# Antibody variants against a lichenan-specific phosphotransferase IIB

The target surface is a highly charged patch on the lichenan-specific phosphotransferase enzyme IIB component from Lactobacillales. Two helical stretches and a loop display glutamates, aspartates and arginines, with a few hydrophobic side chains among them. The binder covering it is an antibody Fv. All structures and outcomes here are computed predictions, and none comes from an assay.

Target sequence: MTKTIILACVGGLTTSMLVERINEVIHRDQLDYSFYSIGITGMNNLKNIDVLLLSPQLAYLEEKAKASLQVPVAVISDEDFELMRGEEVLRQAEVLMD

Starting Fv: VH: QVQLVQSGAEVKKPGSSVKVSCKASGGTYSYLNISWVRQAPGQGLEYLGWIKLSKGKIKYNEKFKGRVTITADKSTSTAYMELSSLRSEDTAVYYCARGGDGDDEDSTPIAYWGQGTMVTVSS VL: DVVMTQSPLSLPVTLGQPASISCRSSQSLVSSLGNNYLYWFQQRPGQSPRRLIYKASNRASGVPDRFSGSGSGTDFTLKISRVEAEDVGVYYCMQSVESPFTFGQGTKLEIK

Predicted structure:
Amino acid sequence: MTKTIILACVGGLTTSMLVERINEVIHRDQLDYSFYSIGITGMNNLKNIDVLLLSPQLAYLEEKAKASLQVPVAVISDEDFELMRGEEVLRQAEVLMD
Amino acid sequence: QVQLVQSGAEVKKPGSSVKVSCKASGGTYSYLNISWVRQAPGQGLEYLGWIKLSKGKIKYNEKFKGRVTITADKSTSTAYMELSSLRSEDTAVYYCARGGDGDDEDSTPIAYWGQGTMVTVSS
Amino acid sequence: DVVMTQSPLSLPVTLGQPASISCRSSQSLVSSLGNNYLYWFQQRPGQSPRRLIYKASNRASGVPDRFSGSGSGTDFTLKISRVEAEDVGVYYCMQSVESPFTFGQGTKLEIK
């Protein structure tokens, strides 16, 4: 069964590159994950997801997201986000889903 | 430098099993995956399956499911492939291979190859 | 399983001349992300395979620029602009769009 991982973010080049790196890792490792990013307004309609990651710029939304969603929520570190550490971000999501 | 060092050649009788090891060094161990591919003499390449060492997640080529067992010891960065109920058709060189580094934007699933292990099955 | 078909299977080439190897797949190798998950490997006599090209057109580190890959969807080509003696060997394409990963039959490149 495919696990759905969502990154909520403000957009931009760093986000686009990070998303691409994560999907390349998913492909390389033949993982049955669906991974994509959404903007802040997309957070209002989240259904049937397994984990939500927040970019550092959206850290202020963490407690609200945890309260409204019945899934794990975590914030990506500034370092992992800015250095586009796709391997580490995916690992963070995997730990949360265990 | 990424290196994959495999165990030595094996001569086996039909019906027995063989277990080949593949020790990875260099590169990043935390995200290591190892694929197994074989090549019969004078023939092409045939994929057997892979394992992600950090999580123990395994996928097999269904053609070999039931005869191939892939395992790993992440403390030594070593993967193993065991093939049971050997037949003469299983005579081949068995390769391990690892994927590229995703953070280098090189997420090739089979990027670096071991030296190969010759397995000869003869009566 | 995705079937990968190479042509020619035997390719004699004069030193210094170009070479071209075709690989066709039984289904599209384009992912939902738009990537062509097609790879080229070189296997010199008596050696392990070595990666040449990833995602259809990207040269792996250390691969000479006389090697280039092109194509999309179901049709892909490996080109060697000027064949050198060390290019002798068998060339394989591989797809990773679906498990199990599958290889073409191989193209044996020889010097005339």
């Amino acid at each position: 069964m495919t696990k759905t991982i969502i990154l909520a973010c403000v957009g931009g080049l760093t986000t686009s590159m990070l998303v691409e790196r994560i999907n390349e890792v998913i492909h390389r490792d033949q993982l049955d994950y669906s991974f994509y990013s959404i903007g802040i307004t997309g957070m209002n309609n989240l259904k049937n997801i397994d984990v939500l990651l927040l970019s550092p710029q959206l850290a202020y939304l963490e407690e609200k997201a945890k309260a409204s969603l019945q899934v794990p929520v975590a914030v990506i570190s500034d370092e992992d986000f800015e250095l586009m550490r796709g391997e580490e971000v995916l690992r963070q999501a995997e730990v949360l889903m265990d | 430098q990424v290196q994959l060092v495999q165990s030595g050649a094996e001569v086996k009788k039909p019906g027995s099993s063989v277990k080949v090891s593949c020790k990875a060094s260099g590169g990043t161990y935390s995200y290591l995956n190892i694929s197994w591919v074989r090549q019969a003499p004078g023939q092409g390449l045939e994929y057997l399956g892979w394992i992600k060492l950090s999580k123990g997640k395994i996928k097999y080529n269904e053609k070999f499911k039931g005869r191939v067992t892939i395992t790993a010891d992440k403390s030594t960065s070593t993967a193993y492939m065991e093939l049971s109920s050997l037949r003469s058709e299983d005579t081949a060189v068995y390769y391990c291979a690892r994927g590229g580094d995703g953070d280098d934007e090189d997420s090739t699933p089979i990027a670096y190859w071991g030296q190969g292990t010759m397995v000869t099955v003869s009566s | 399983d995705v079937v990968m078909t190479q042509s020619p299977l035997s390719l004699p080439v004069t030193l210094g001349q170009p070479a071209s190897i075709s690989c066709r797949s039984s289904q599209s190798l384009v992912s939902s992300l738009g990537n062509n998950y097609l790879y080229w490997f070189q296997q010199r006599p008596g050696q392990s395979p070595r990666r040449l090209i990833y995602k259809a057109s990207n040269r792996a580190s250390g691969v000479p620029d006389r090697f280039s890959g092109s194509g999309s969807g179901t049709d892909f080509t490996l080109k060697i602009s000027r064949v050198e003696a060390e290019d002798v060997g068998v060339y394989y394409c591989m797809q990773s769009v679906e498990s199990p990963f599958t290889f073409g039959q191989g193209t044996k490149l020889e010097i005339k």

Binder residues are marked HC (heavy chain) or LC (light chain), while unmarked residues belong to the target. Numbering is sequential along each chain. Each mutant is built on, and compared with, the baseline: the best design so far.

## HC D101E + LC L33G + LC F101D

Predicted binding is greatly reduced. In the baseline, LC Leu33 rests against Asn23, LC Phe101 lies against Gln30, and HC Asp101 sits near the similarly charged Glu87. The swaps remove two hydrophobic side chains and keep that negative charge, but the mutant cannot be placed reliably, so the cause is uncertain.

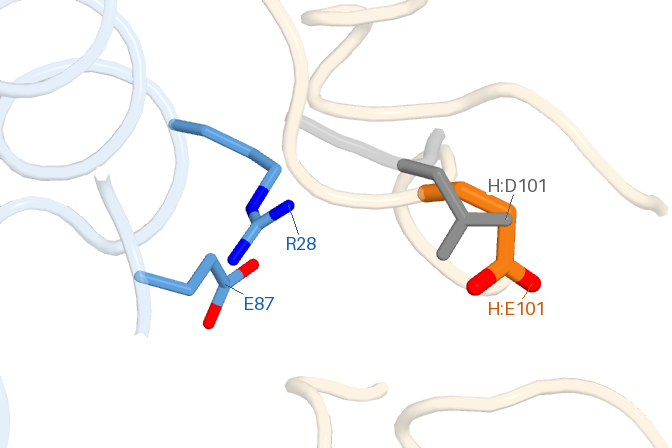
HC D101E near Arg28 and Glu87, with the old side chain gray, the new one orange and target residues blue. These views use one predicted model apiece and draw its polar contacts as dashes; the discussion ignores those that don't recur across predictions.

## HC K52L + HC S107Y

This mutant ranks far better. In CDR-H3, HC Ser107 reaches only Glu24, whereas tyrosine spreads across Arg21, Glu24, Val25 and Arg28. In CDR-H2, HC Leu52 trades a salt bridge with Asp29 for packing against it. Broader coverage of the helix plausibly helps, though neither swap is tested alone. Both enter the baseline.

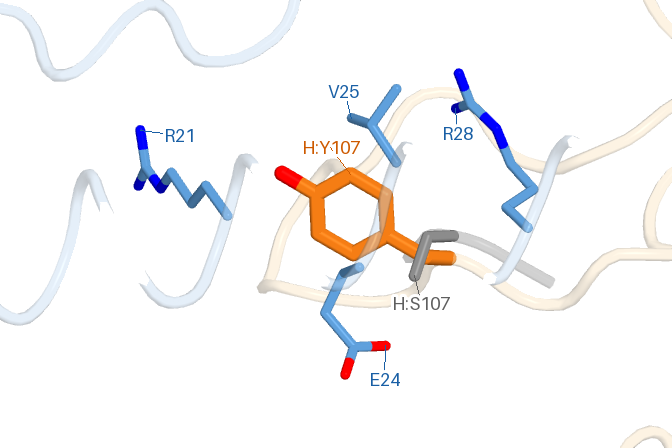
HC S107Y with Arg21, Glu24, Val25 and Arg28.

## HC K55Y + LC F101L

Predicted affinity is much lower. HC Lys55 forms a salt bridge with Glu94 and a hydrogen bond to Tyr33. Tyrosine lies against Arg91 and hydrogen-bonds to Glu94, but lacks the charge, which may explain the loss. LC position 101 only grazes Gln30 with either side chain.

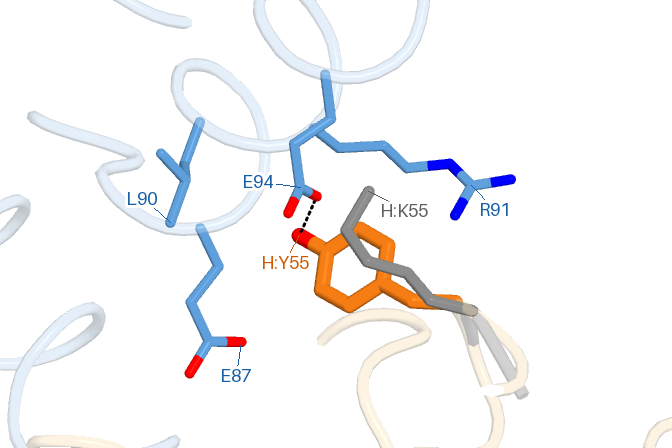
HC K55Y with Glu87, Leu90, Arg91 and Glu94, the old binder overlaid on the new pose.

## HC K57Y + HC E105Y

The pair ranks worse. Two salt bridges disappear: HC Lys57 to Asp32, and HC Glu105 to Arg21. HC Tyr57 instead meets Leu31, while HC Tyr105 touches Met17 and hydrogen-bonds to Arg21. These contacts apparently do not repay what is lost.

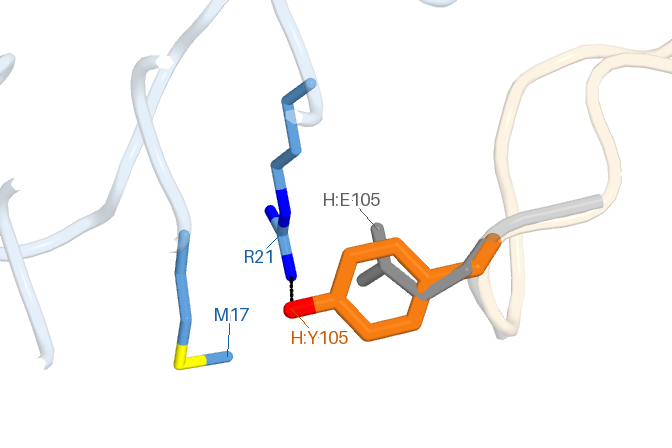
HC E105Y beside Met17 and Arg21.

## HC S30R + HC I110F + LC F101E

These swaps are expected to reduce affinity sharply. In CDR-H1, HC Ser30 hydrogen-bonds to Glu87 through both backbone and side chain, whereas arginine pairs with Glu88. LC Glu101 loses a faint contact with Gln30, and HC position 110 has no lasting contact either way. Releasing Glu87 may be part of the cost.

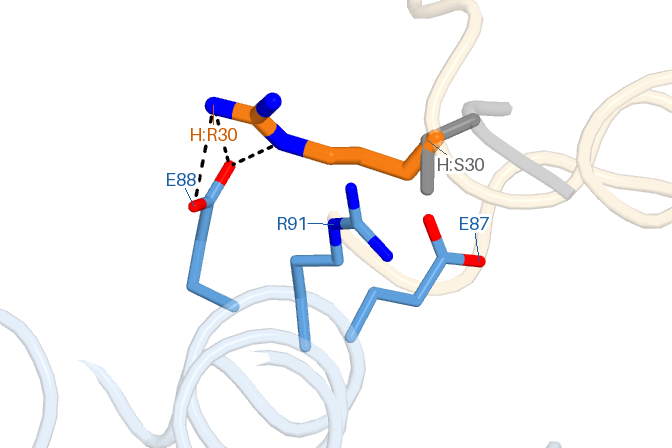
HC S30R with Glu87, Glu88 and Arg91.

## HC W50H + HC Y107K

Predicted binding is strongly reduced. HC Trp50 covers Asp29 and Gln30, but the smaller histidine reaches only Gln30. HC Lys107 still lies along the helix, exchanging Arg21 for Glu87. A flexible, positive chain may be a poor substitute for a ring beside Arg28.

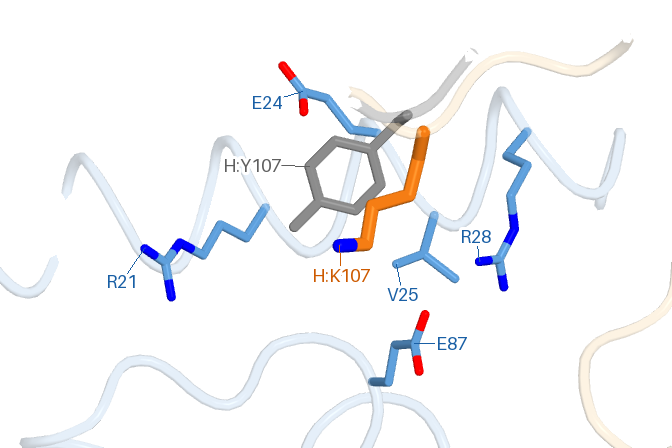
HC Y107K among Arg21, Glu24, Val25, Arg28 and Glu87.

## HC T28N + HC W50R

Predicted binding is essentially unchanged, and the baseline stays. HC Asn28 gives up a marginal contact with Glu87. HC Arg50 leaves Asp29 but hydrogen-bonds to Gln30, suggesting that a polar contact can stand in for the tryptophan ring.

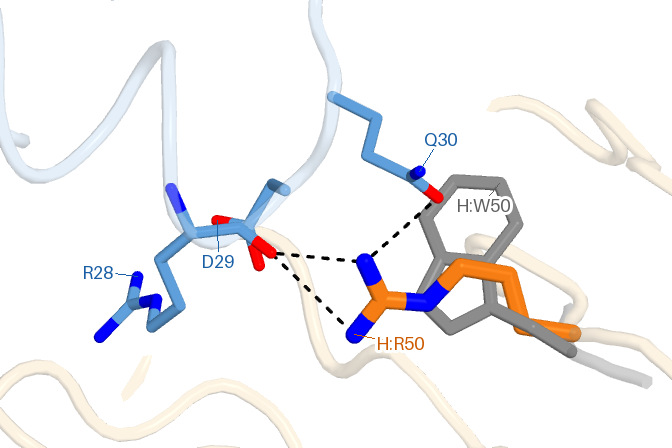
HC W50R near Arg28, Asp29 and Gln30.

## HC N33D + HC D101K + LC Y37F

This combination ranks far worse. In the baseline, HC Asn33 hydrogen-bonds to Asp29 and the Arg28 backbone, LC Tyr37 bonds to Glu24, and HC Asp101 brushes Arg28. The mutant has no trustworthy pose, so explanations are tentative: aspartate could repel Asp29, lysine could repel Arg28, and phenylalanine has no hydroxyl for Glu24.

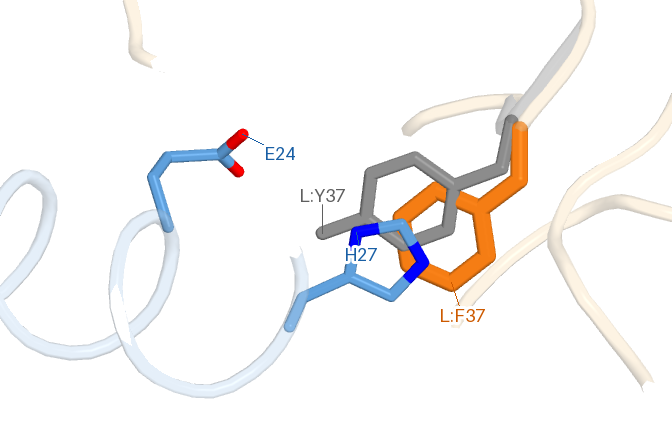
LC Y37F with Glu24 and His27, the mutant overlaid on the baseline pose.

## HC Y29F + HC Y107F

Removing two hydroxyls lowers predicted affinity. HC Tyr29 lies against Arg28 and hydrogen-bonds to Asp29, while its replacement makes no persistent contact. HC Phe107 keeps the same packing partners as tyrosine. The contacts thus point toward HC position 29, without proving it responsible.

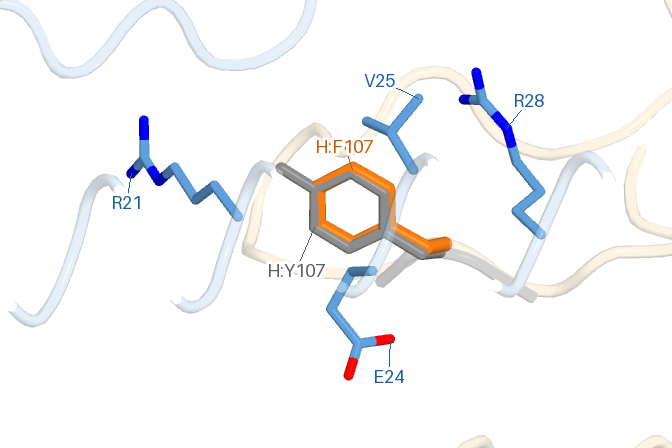
HC Y107F against Arg21, Glu24, Val25 and Arg28.

## HC Y29T + HC W50Q + HC E105M

Predicted binding is improved, and all three swaps join the baseline. HC Thr29 leaves Asp29 and hydrogen-bonds to Arg28 and Glu87, linking the two helical stretches. HC Gln50 replaces ring packing with a hydrogen bond to Gln30. HC Met105 gives up the Arg21 salt bridge and lies along Glu20 and Arg21. The new contacts seem to outweigh the losses, though individual contributions are unknown.

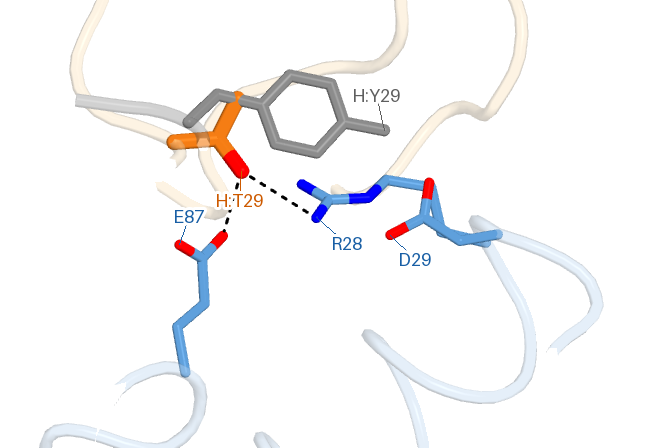
HC Y29T with Arg28, Asp29 and Glu87.

## HC S30D + LC L33I

The mutant ranks about the same and is not kept. HC Asp30 retains the backbone bond to Glu87 and gains a salt bridge with Arg91, but loses serine's side-chain bond to Glu87 and sits near negative Glu88. These effects may cancel. LC Ile33 meets Asn23, as leucine does.

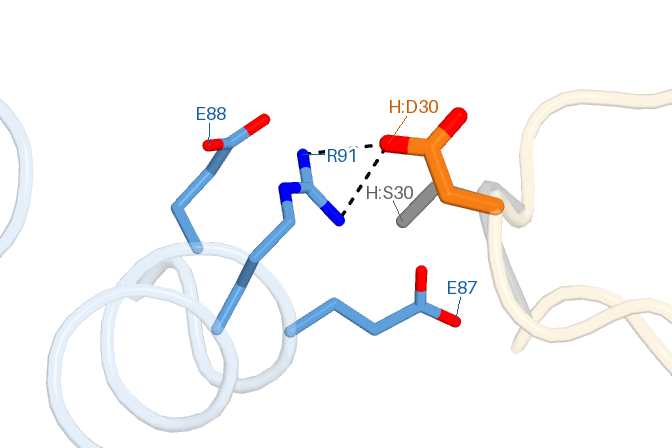
HC S30D beside Glu87, Glu88 and Arg91.

## HC T29K + LC Y37S + LC F101S

Predicted affinity falls steeply. HC Lys29 loses threonine's bonds to Arg28 and Glu87. LC Ser37 hydrogen-bonds to His27 but no longer reaches Glu24, and LC Ser101 loses the packing against Gln30. Loosening several parts of the interface at once probably accounts for the drop.

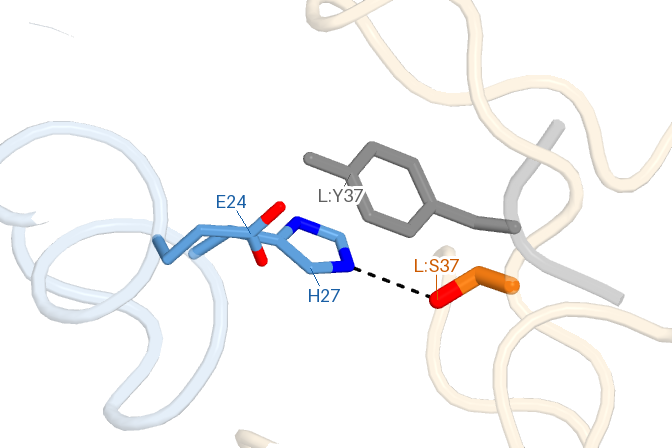
LC Y37S near Glu24 and His27.

## HC S30E + HC N33R + HC M105W

A large reduction in affinity is expected. HC Glu30 pairs with Arg91 but lets go of Glu87. HC Arg33 replaces asparagine's hydrogen bonds to Asp29 with a salt bridge, bringing positive charge close to Arg28. HC Trp105 extends its packing to Met17. The new charge pairs may fit less well than the short, neutral side chains they displace.

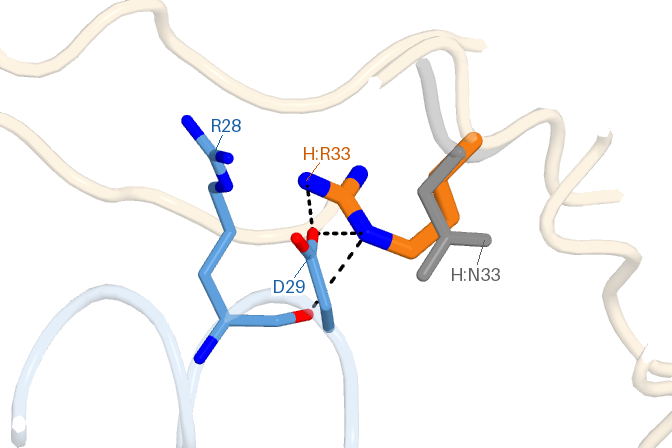
HC N33R with Arg28 and Asp29.

## HC D101F + HC Y107Q

Predicted binding is reduced. HC position 101 only skims Arg28 and Glu87 before and after. HC Gln107 hydrogen-bonds to Arg28 but loses the hydrophobic contact with Val25, and HC Thr29 loses its bonds to Arg28 and Glu87. Either loss could contribute.

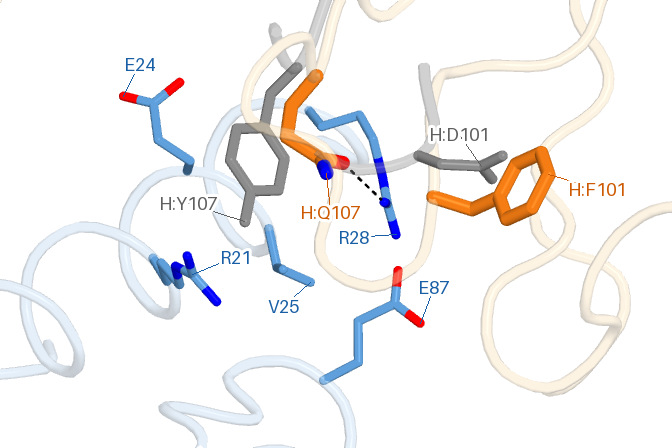
HC D101F + HC Y107Q with Arg21, Glu24, Val25, Arg28 and Glu87.

## HC N33R + HC Y107F

This pair ranks much worse. HC Arg33 still touches Asp29, but without asparagine's hydrogen bonds, and nearby HC Ser30 releases Glu87. Since HC Phe107 maintains packing along the helix, arginine is the likelier cause, although the missing hydroxyl may also matter.

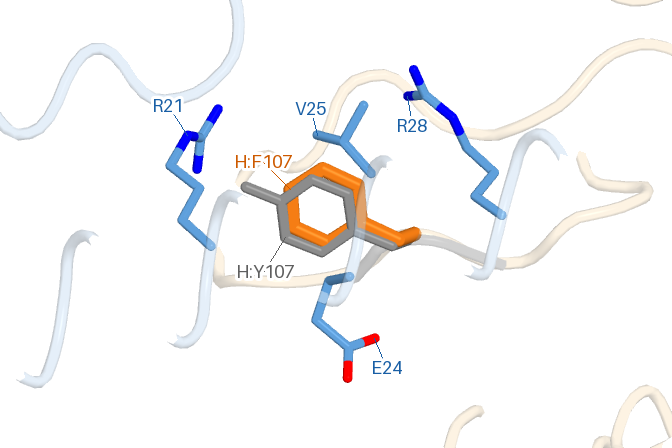
HC Y107F alongside Arg21, Glu24, Val25 and Arg28.

## HC Y31I + HC K55R

Predicted affinity is far lower. HC Tyr31 nestles among Val25, Leu31, Glu87 and Leu90, hydrogen-bonding to Glu94 and the Arg91 backbone. Isoleucine sustains none of this. HC Arg55 keeps the Glu94 salt bridge and adds one with Asp29, but approaches Arg28. The whole pose shifts, plausibly because the tyrosine anchor is gone.

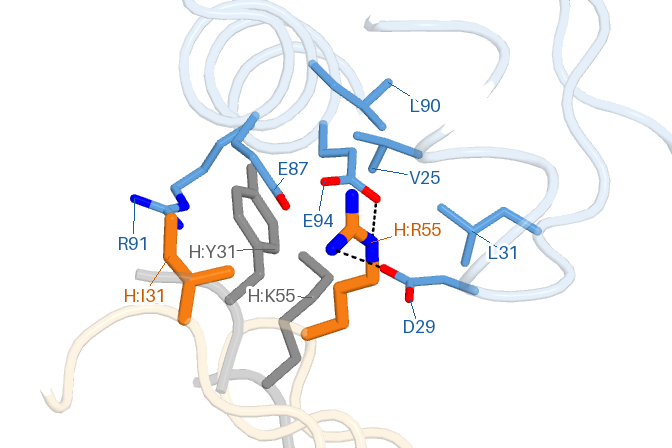
HC Y31I + HC K55R with Val25, Asp29, Leu31, Glu87, Leu90, Arg91 and Glu94, the old binder overlaid on the new pose.

## What this target wants from a binder

The best design carries HC Y29T + HC W50Q + HC K52L + HC E105M + HC S107Y. It ranks far better than the start, and its interface is predicted with confidence.

Final Fv: VH: QVQLVQSGAEVKKPGSSVKVSCKASGGTTSYLNISWVRQAPGQGLEYLGQILLSKGKIKYNEKFKGRVTITADKSTSTAYMELSSLRSEDTAVYYCARGGDGDDMDYTPIAYWGQGTMVTVSS VL: DVVMTQSPLSLPVTLGQPASISCRSSQSLVSSLGNNYLYWFQQRPGQSPRRLIYKASNRASGVPDRFSGSGSGTDFTLKISRVEAEDVGVYYCMQSVESPFTFGQGTKLEIK

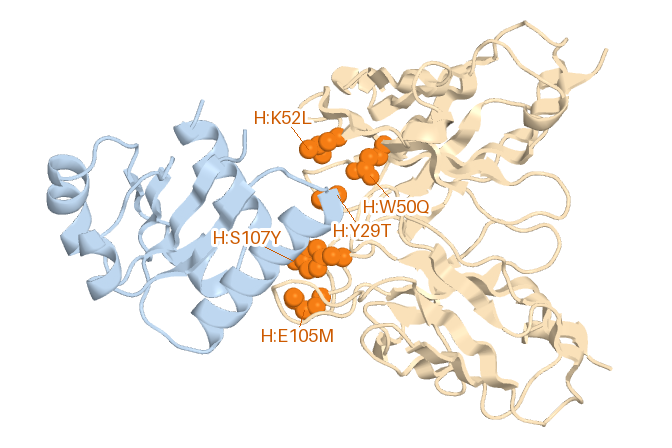
The final complex, with the target pale blue, the binder pale orange and side chains that differ from the start as orange spheres.

The predictions favor two tyrosines for packing: HC Tyr31 among Val25, Leu31 and Leu90, and HC Tyr107 across Glu24, Val25 and Arg28. Around them, they favor compact, neutral hydrogen-bonding groups, with HC Thr29 and HC Ser30 at Glu87, and HC Asn33 at Asp29. HC position 50 accepts a polar partner for Gln30, and methionine suits HC position 105 beside Arg21.

The better-ranked designs also keep HC Lys55 paired with Glu94, LC Tyr37 against Glu24 and His27, and LC Phe101 beside Gln30. Because the swaps come in groups, these preferences for single positions remain inferences.

The predictions argue against long, charged side chains at HC positions 29, 30 and 33, and against replacing the rings at HC 31, HC 107, LC 37 or LC 101. Acidic and basic residues lie so close together on this surface that a new salt bridge can bring a repulsion with it, so close packing and neutral hydrogen bonds appear to be the safer choice.